Client: The target is an RNA polymerase sigma-70 factor, ECF subfamily, from unclassified Oscillospiraceae.

Target sequence: MEYVNQYADDVLRLCVYYLGGIEDAKEAFLQVFSEAARKGNPKRTTLFSIVRNVCVADVFPDDNEEELFKYYFGLNDREISEILGKRVLVGA

Starting nanobody, numbered sequentially: QVQLQESGGGLVMTGGSLRLSCAVSGRTPGILILAWFRQAPGKEREFVSGMNTIFRFTYSADSVKDRFTISRDKTKNTVYLQMNSLKPEDTAVYYCAASRKVTFGGRLRPEEVDYWGQGTQVTVSS

Structure prediction before any mutation:
Amino acid sequence: MEYVNQYADDVLRLCVYYLGGIEDAKEAFLQVFSEAARKGNPKRTTLFSIVRNVCVADVFPDDNEEELFKYYFGLNDREISEILGKRVLVGA
Amino acid sequence: QVQLQESGGGLVMTGGSLRLSCAVSGRTPGILILAWFRQAPGKEREFVSGMNTIFRFTYSADSVKDRFTISRDKTKNTVYLQMNSLKPEDTAVYYCAASRKVTFGGRLRPEEVDYWGQGTQVTVSS
Repeated sequence: MEYVNQYADDVLRLCVYYLGGIEDAKEAFLQVFSEAARKGNPKRTTLFSIVRNVCVADVFPDDNEEELFKYYFGLNDREISEILGKRVLVGA
Repeated sequence: QVQLQESGGGLVMTGGSLRLSCAVSGRTPGILILAWFRQAPGKEREFVSGMNTIFRFTYSADSVKDRFTISRDKTKNTVYLQMNSLKPEDTAVYYCAASRKVTFGGRLRPEEVDYWGQGTQVTVSS
């Protein structure tokens, strides 16, 4: 599974961000890749959407999430919008 | 671009406490780590405590980890160092530091710091 090797660290670190610890993140990590297997060869933004669905029950943790995506993972505004399910707020 | 201003230093007796503050101003895009360093007379600047602002992990040097606590008030854009059980060997100029280093951890080497404050003196007397 090429995408598993490629994105495993990213997925685990995002799980750690949402859950606050490595032990909780390990179970979520396995569930994310179990669900991802149904989607063939998911891209990174699809995997991150799955992480959010697995880890976030009702309320987003805080406003660091977009900074995480932008500055830590290096995602652009369109990719972030795909993960969050929002429209891109920048014109044109 | 980024400006860091320390305050809260001073003279304190052995066993006492101080809280240092660092006001962060200017443009701060991509700053992922905030940290405190210190430099005692005749010594090199050394890491004291740091925080990954995204993952909120904190790290402290072994010599201080049970006595000093780094924290942040994001609404005031201020980072703190709570120093308890102070010892004479804690006497130093304390520097606030900020880094764009992309990492999961929170420890910095001095060459990884992008912005330094001017420093605040802490003196611990017997």

Consultant: All structures and outcomes here are computed predictions, not measurements.

Client: The first trial is L32F+F55D. In the binder, CDR1's L32 contacts target Y71, and CDR2's F55 contacts target R13, Y17, L68 and Y72. What happens to binding?

Consultant: Decline, predicted to be large. No reliable bound arrangement emerges. Aspartate probably suits that largely hydrophobic patch poorly, though L32F may contribute. The starting design remains the baseline.

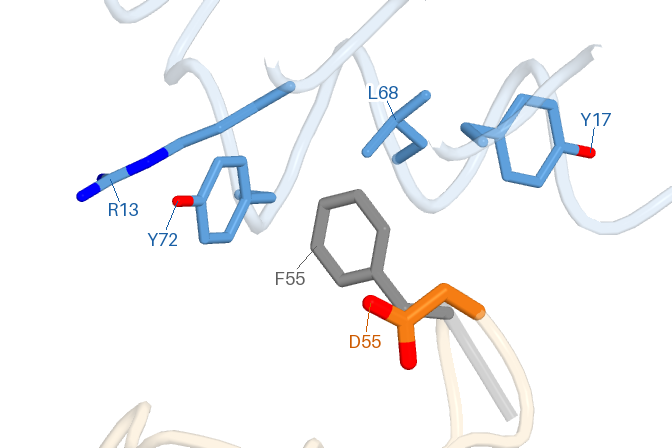
F55D overlaid on the earlier pose near target R13, Y17, L68 and Y72; close-ups show old side chains gray, new ones orange and target residues blue. Only one of the repeated predictions is pictured each time, with dashes for its possible hydrogen bonds; the discussion ignores those that don't recur across predictions.

Client: I54 lies against target Y17, E67 and L68, and CDR3's V102 against Y72. What's the likely effect of I54F+V102P?

Consultant: Likely a gain in binding. F54 keeps those partners and adds N64, P102 holds Y72, and binder F57 picks up target I22. The ring may fill more space while proline stiffens CDR3. Both replacements enter the baseline.

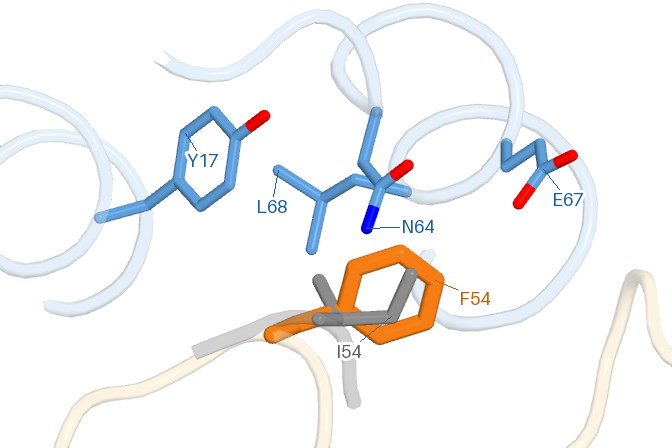
I54F with target Y17, N64, E67 and L68.

Client: P29 rests on target Y71, and F55 on its hydrophobic patch. Before I order P29E+F55L, does it hurt binding?

Consultant: Yes, predicted binding suffers badly, with no dependable pose. Leucine is hydrophobic but may lack the ring's broad face; the charge at 29 could also matter.

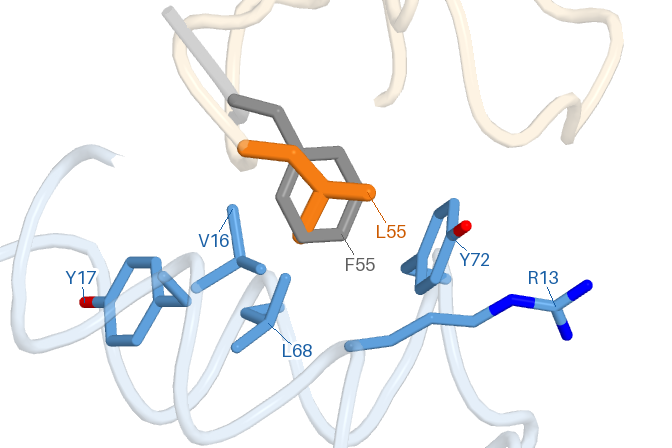
F55L with target R13, V16, Y17, L68 and Y72.

Client: F54T+F55H replaces both rings beside target Y17 and L68. Your short verdict?

Consultant: A steep predicted decline. The nanobody cannot be placed with confidence. Two smaller, more polar side chains probably leave too little hydrophobic surface to bury.

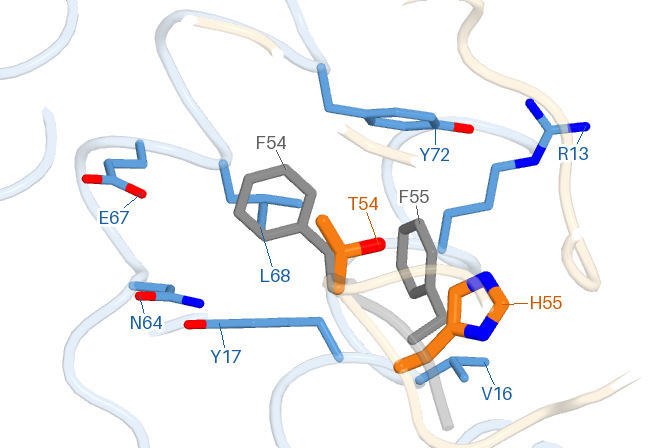
F54T+F55H overlaid on the earlier pose, near target Y17, L68 and Y72.

Client: G30 grazes target Y71, and F57 contacts I22. What should I expect from G30P+F57L?

Consultant: Stronger predicted binding. P30 meets E67 and Y71, and L57 retains I22. Binder F54 also gains target Y72, and F55 gains V16. Proline may steady CDR1, and leucine may let CDR2 settle closer, though their shares are unknown. Both join the baseline.

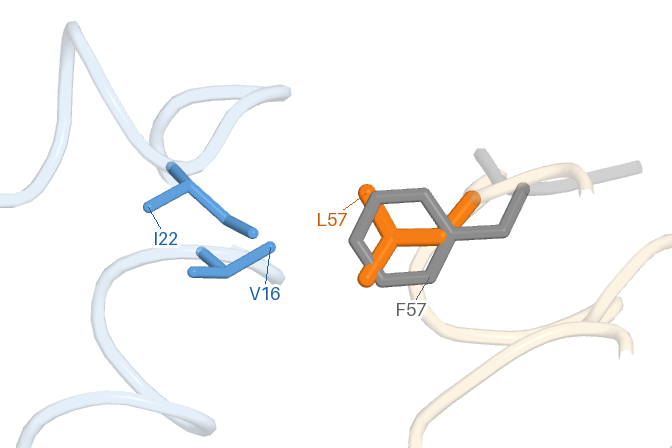
F57L with target V16 and I22.

Client: P30 now contacts target E67 and Y71, while F54 spans Y17, N64, E67, L68 and Y72. Would P30Y+F54M hurt?

Consultant: Yes, severely in the prediction. Y30 keeps both partners, but M54 holds only N64 and L68, and binder P29 loses target Y71. A flexible chain seems a poor substitute for the flat ring.

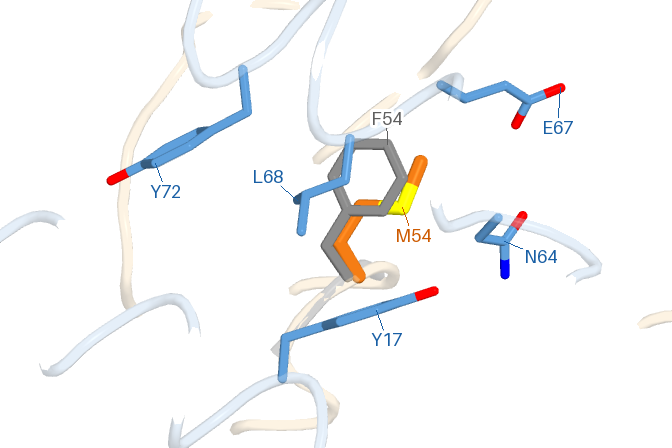
F54M with target Y17, N64, E67, L68 and Y72.

Client: P29 sits against target Y71, and L57 against I22. A verdict on P29T+L57F?

Consultant: Decline, as predicted, so the baseline stays. T29 keeps Y71, and F57 touches both V16 and I22. The contacts don't explain the loss, and touching more residues need not mean fitting better.

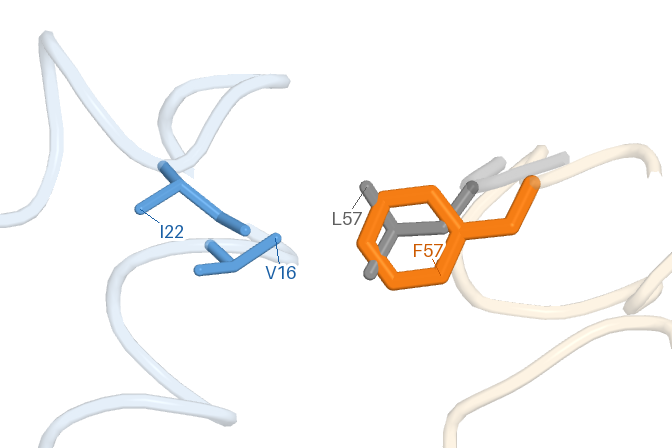
L57F with target V16 and I22.

Client: What's the likely effect of P30L+F55Y? P30 contacts target E67 and Y71; F55 contacts R13, V16, Y17, L68 and Y72.

Consultant: Likely a large loss in binding. L30 lets go of E67, Y55 of L68, and binder F54 of target Y72. The added hydroxyl may displace the ring in a snug site, though losing proline could contribute.

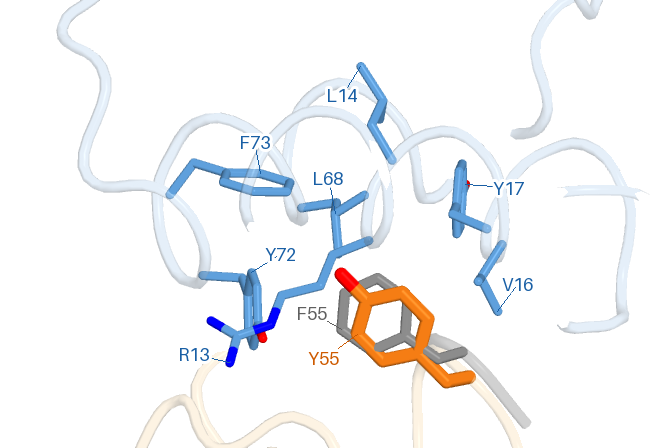
F55Y with target R13, V16, Y17, L68 and Y72.

Client: F55 and CDR3's F104 share target R13 and V16. Does F55W+F104E cost binding?

Consultant: Yes, a great deal is the prediction, and no convincing complex forms. Tryptophan may be too bulky. Glutamate could in principle pair with R13, but gives up the ring covering V16.

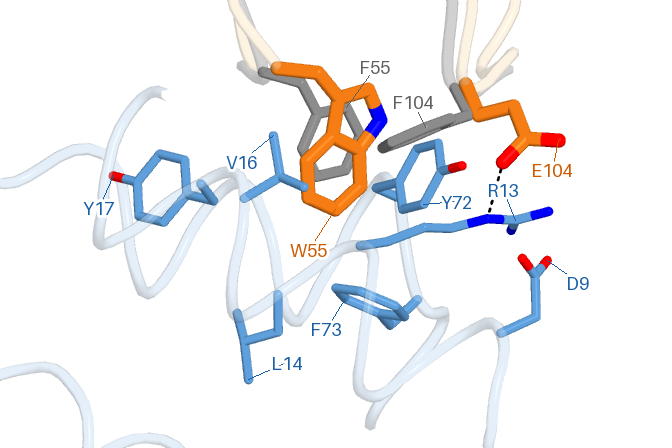
F55W+F104E with target R13, V16, Y17 and Y72.

Client: L57 touches target I22, and F104 touches R13 and V16. Briefly, how does L57E+F104Y fare?

Consultant: A sharp predicted decline. Y104 keeps both partners, but E57 finds no lasting contact. A new salt bridge from binder framework K74 to target D62 doesn't compensate. Offering a charge to hydrophobic I22 is the likelier problem.

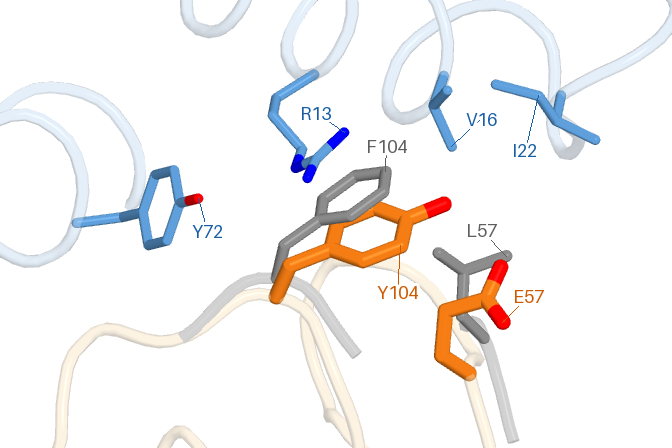
L57E+F104Y with target R13, V16, I22 and Y72.

Client: F54 reaches from target Y17 to Y72, which T103 only brushes. What would F54I+T103E do?

Consultant: Likely weaken binding greatly. E103 still only brushes Y72, while I54 retains just Y17 and L68. Binder F55 loses target V16, and L57 loses I22, suggesting that the ring at 54 helps seat the whole loop.

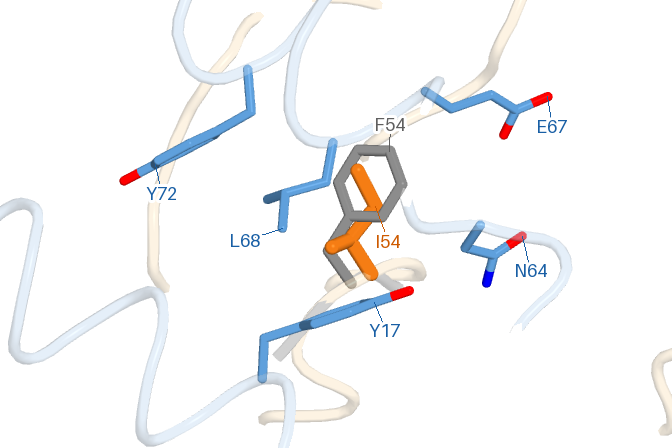
F54I with target Y17, N64, E67, L68 and Y72.

Client: Before I order P29A+F54I, does it hurt? P29 contacts target Y71, and F54 has the same partners.

Consultant: Yes, predicted binding falls steeply. A29 makes no consistent contact, and CDR2 sheds the same contacts as in the previous trial. That repetition points toward the shared F54I.

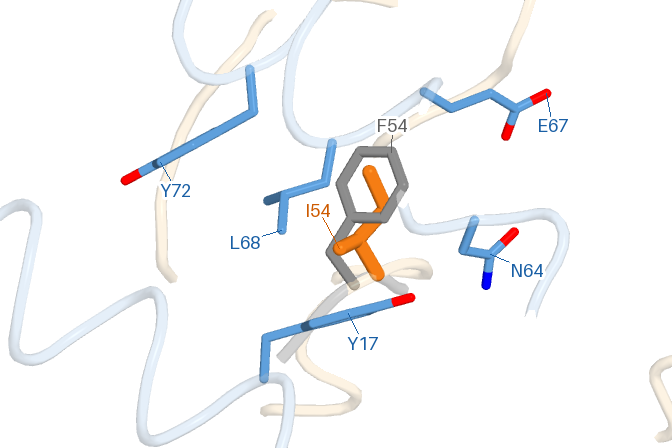
F54I, from P29A+F54I, with target Y17, N64, E67, L68 and Y72.

Client: In the baseline, L32 leans on target Y72, which T103 skims. A verdict on L32I+T103Q?

Consultant: Improvement, by prediction. I32 keeps Y72, and Q103 hydrogen-bonds to it through the binder's backbone. Since the glutamine side chain isn't making that bond, the benefit may come from loop positioning. Both replacements carry into the baseline.

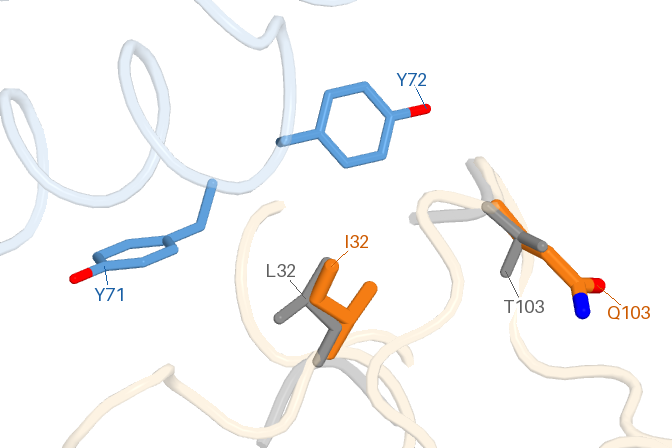
L32I+T103Q with target Y71 and Y72.

Client: F55 and P102 both contact target Y72, with F55 also covering the patch around Y17. What's the likely effect of F55N+P102Y?

Consultant: Likely a major loss, with no trustworthy pose. Asparagine is probably too small and polar for the patch, and tyrosine may crowd or loosen CDR3.

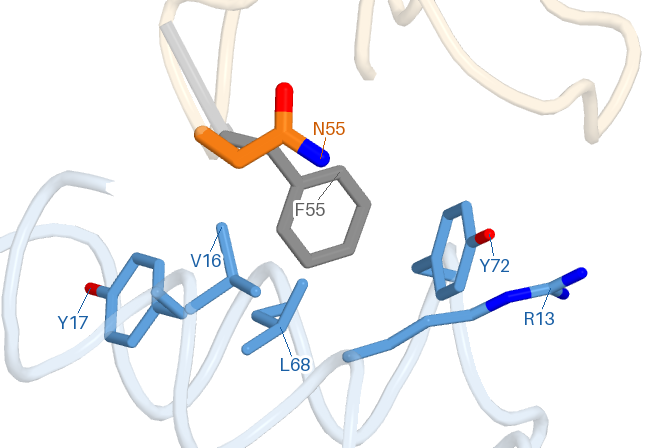
F55N overlaid on the earlier pose near target R13, V16, Y17, L68 and Y72.

Client: P30 now rests on target Y71 alone, and F55 occupies its usual patch. Is P30L+F55G harmful?

Consultant: Yes, heavily, in the prediction. The binding position becomes uncertain. Glycine presumably leaves a hole where the ring sat, while CDR1 also loses a proline's rigidity.

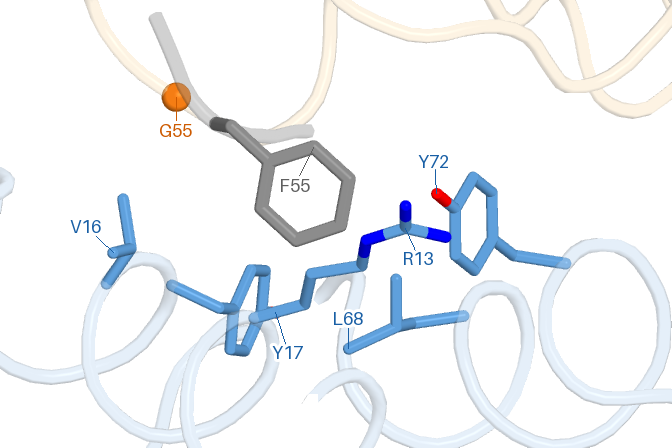
F55G overlaid on the earlier pose near target R13, V16, Y17, L68 and Y72.

Client: F54 spans target Y17 to Y72, and Q103's backbone bonds to Y72. A short verdict on F54I+Q103G?

Consultant: A large predicted decline. G103 preserves the bond, which needs no side chain, but I54 misses N64 and E67. Binder P29, F55 and F104 lose target Y71, L68 and I22, respectively. Isoleucine again seems to seat the interface less well.

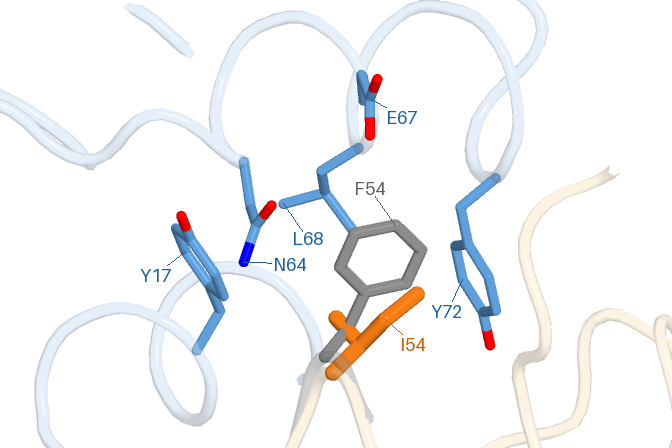
F54I, from F54I+Q103G, with target Y17, N64, E67, L68 and Y72.

Client: R56 hydrogen-bonds to the backbone of target Y17, beside F55's patch. What do you expect from F55Y+R56T?

Consultant: Likely much weaker binding. Y55 gains a hydrogen bond to R13's backbone but again loses L68, and T56 has no stable partner. Binder F54 loses target Y17, and L57 loses I22. One new bond apparently cannot repay the disturbed packing.

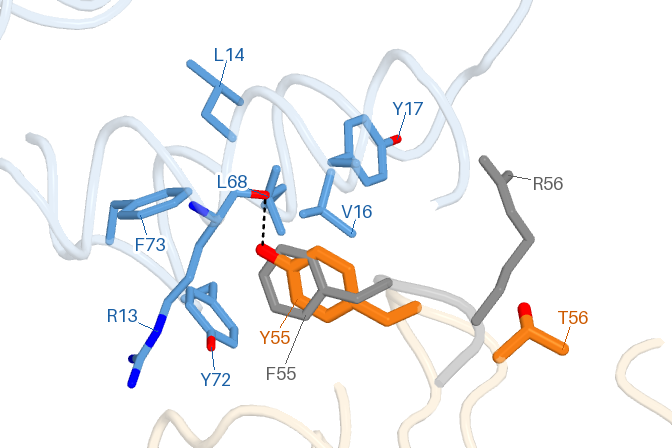
F55Y+R56T with target R13, V16, Y17, L68 and Y72.

Client: F104 covers target R13, V16 and I22, sharing the first two with F55. Does F55E+F104W hurt?

Consultant: Yes, predicted binding suffers greatly, and no credible pose remains. Burying a charge at 55 is probably costly, which leaves tryptophan's own effect unclear.

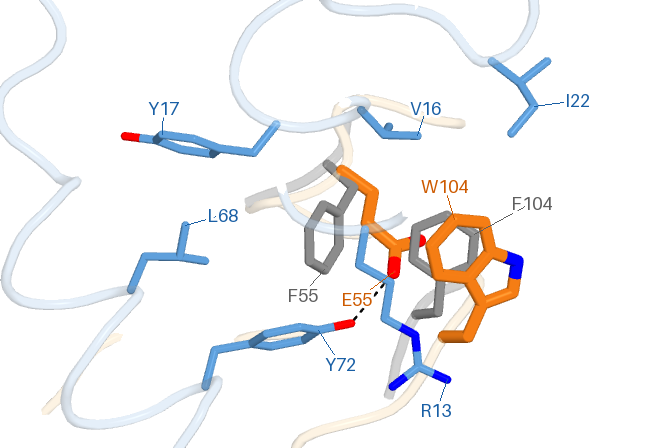
F55E+F104W with target R13, V16, Y17, I22, L68 and Y72.

Client: Which design is best overall?

Consultant: The baseline carrying G30P+L32I+I54F+F57L+V102P+T103Q. It has a confidently modelled interface and far better predicted binding than the start.

Its sequence is: QVQLQESGGGLVMTGGSLRLSCAVSGRTPPIIILAWFRQAPGKEREFVSGMNTFFRLTYSADSVKDRFTISRDKTKNTVYLQMNSLKPEDTAVYYCAASRKPQFGGRLRPEEVDYWGQGTQVTVSS

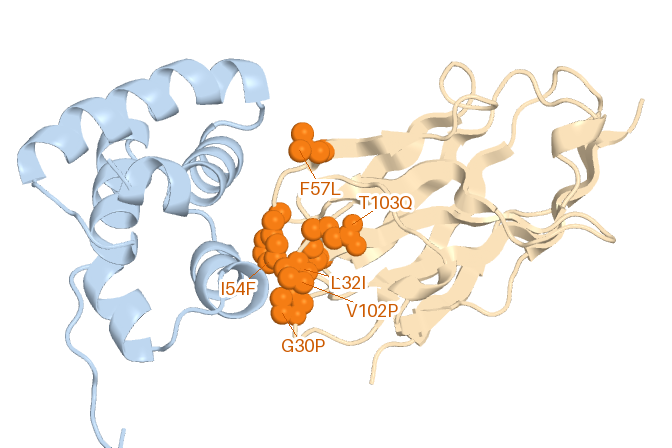
The final complex, with the target pale blue, the binder pale orange and side chains that differ from the start as orange spheres.

Client: What does this target want from a binder?

Consultant: The predictions favor phenylalanines at binder positions 54 and 55, against the helical surface around target Y17, L68 and Y72. Every variant replacing either ring fares far worse, although each also carries a second replacement.

Around that core, they favor hydrophobic packing: L57 on target I22, F104 on R13, V16 and I22, prolines at 29 and 30 on Y71, and I32 and P102 on Y72. Polar support comes from Q103's backbone bond to target Y72, R56's bond to the Y17 backbone, and K74's salt bridge to D63 and hydrogen bond to N64.

They argue against charged or polar side chains on the hydrophobic patch, against shrinking the rings at 54 or 55 or enlarging the one at 55, and against trading close packing for an extra polar contact.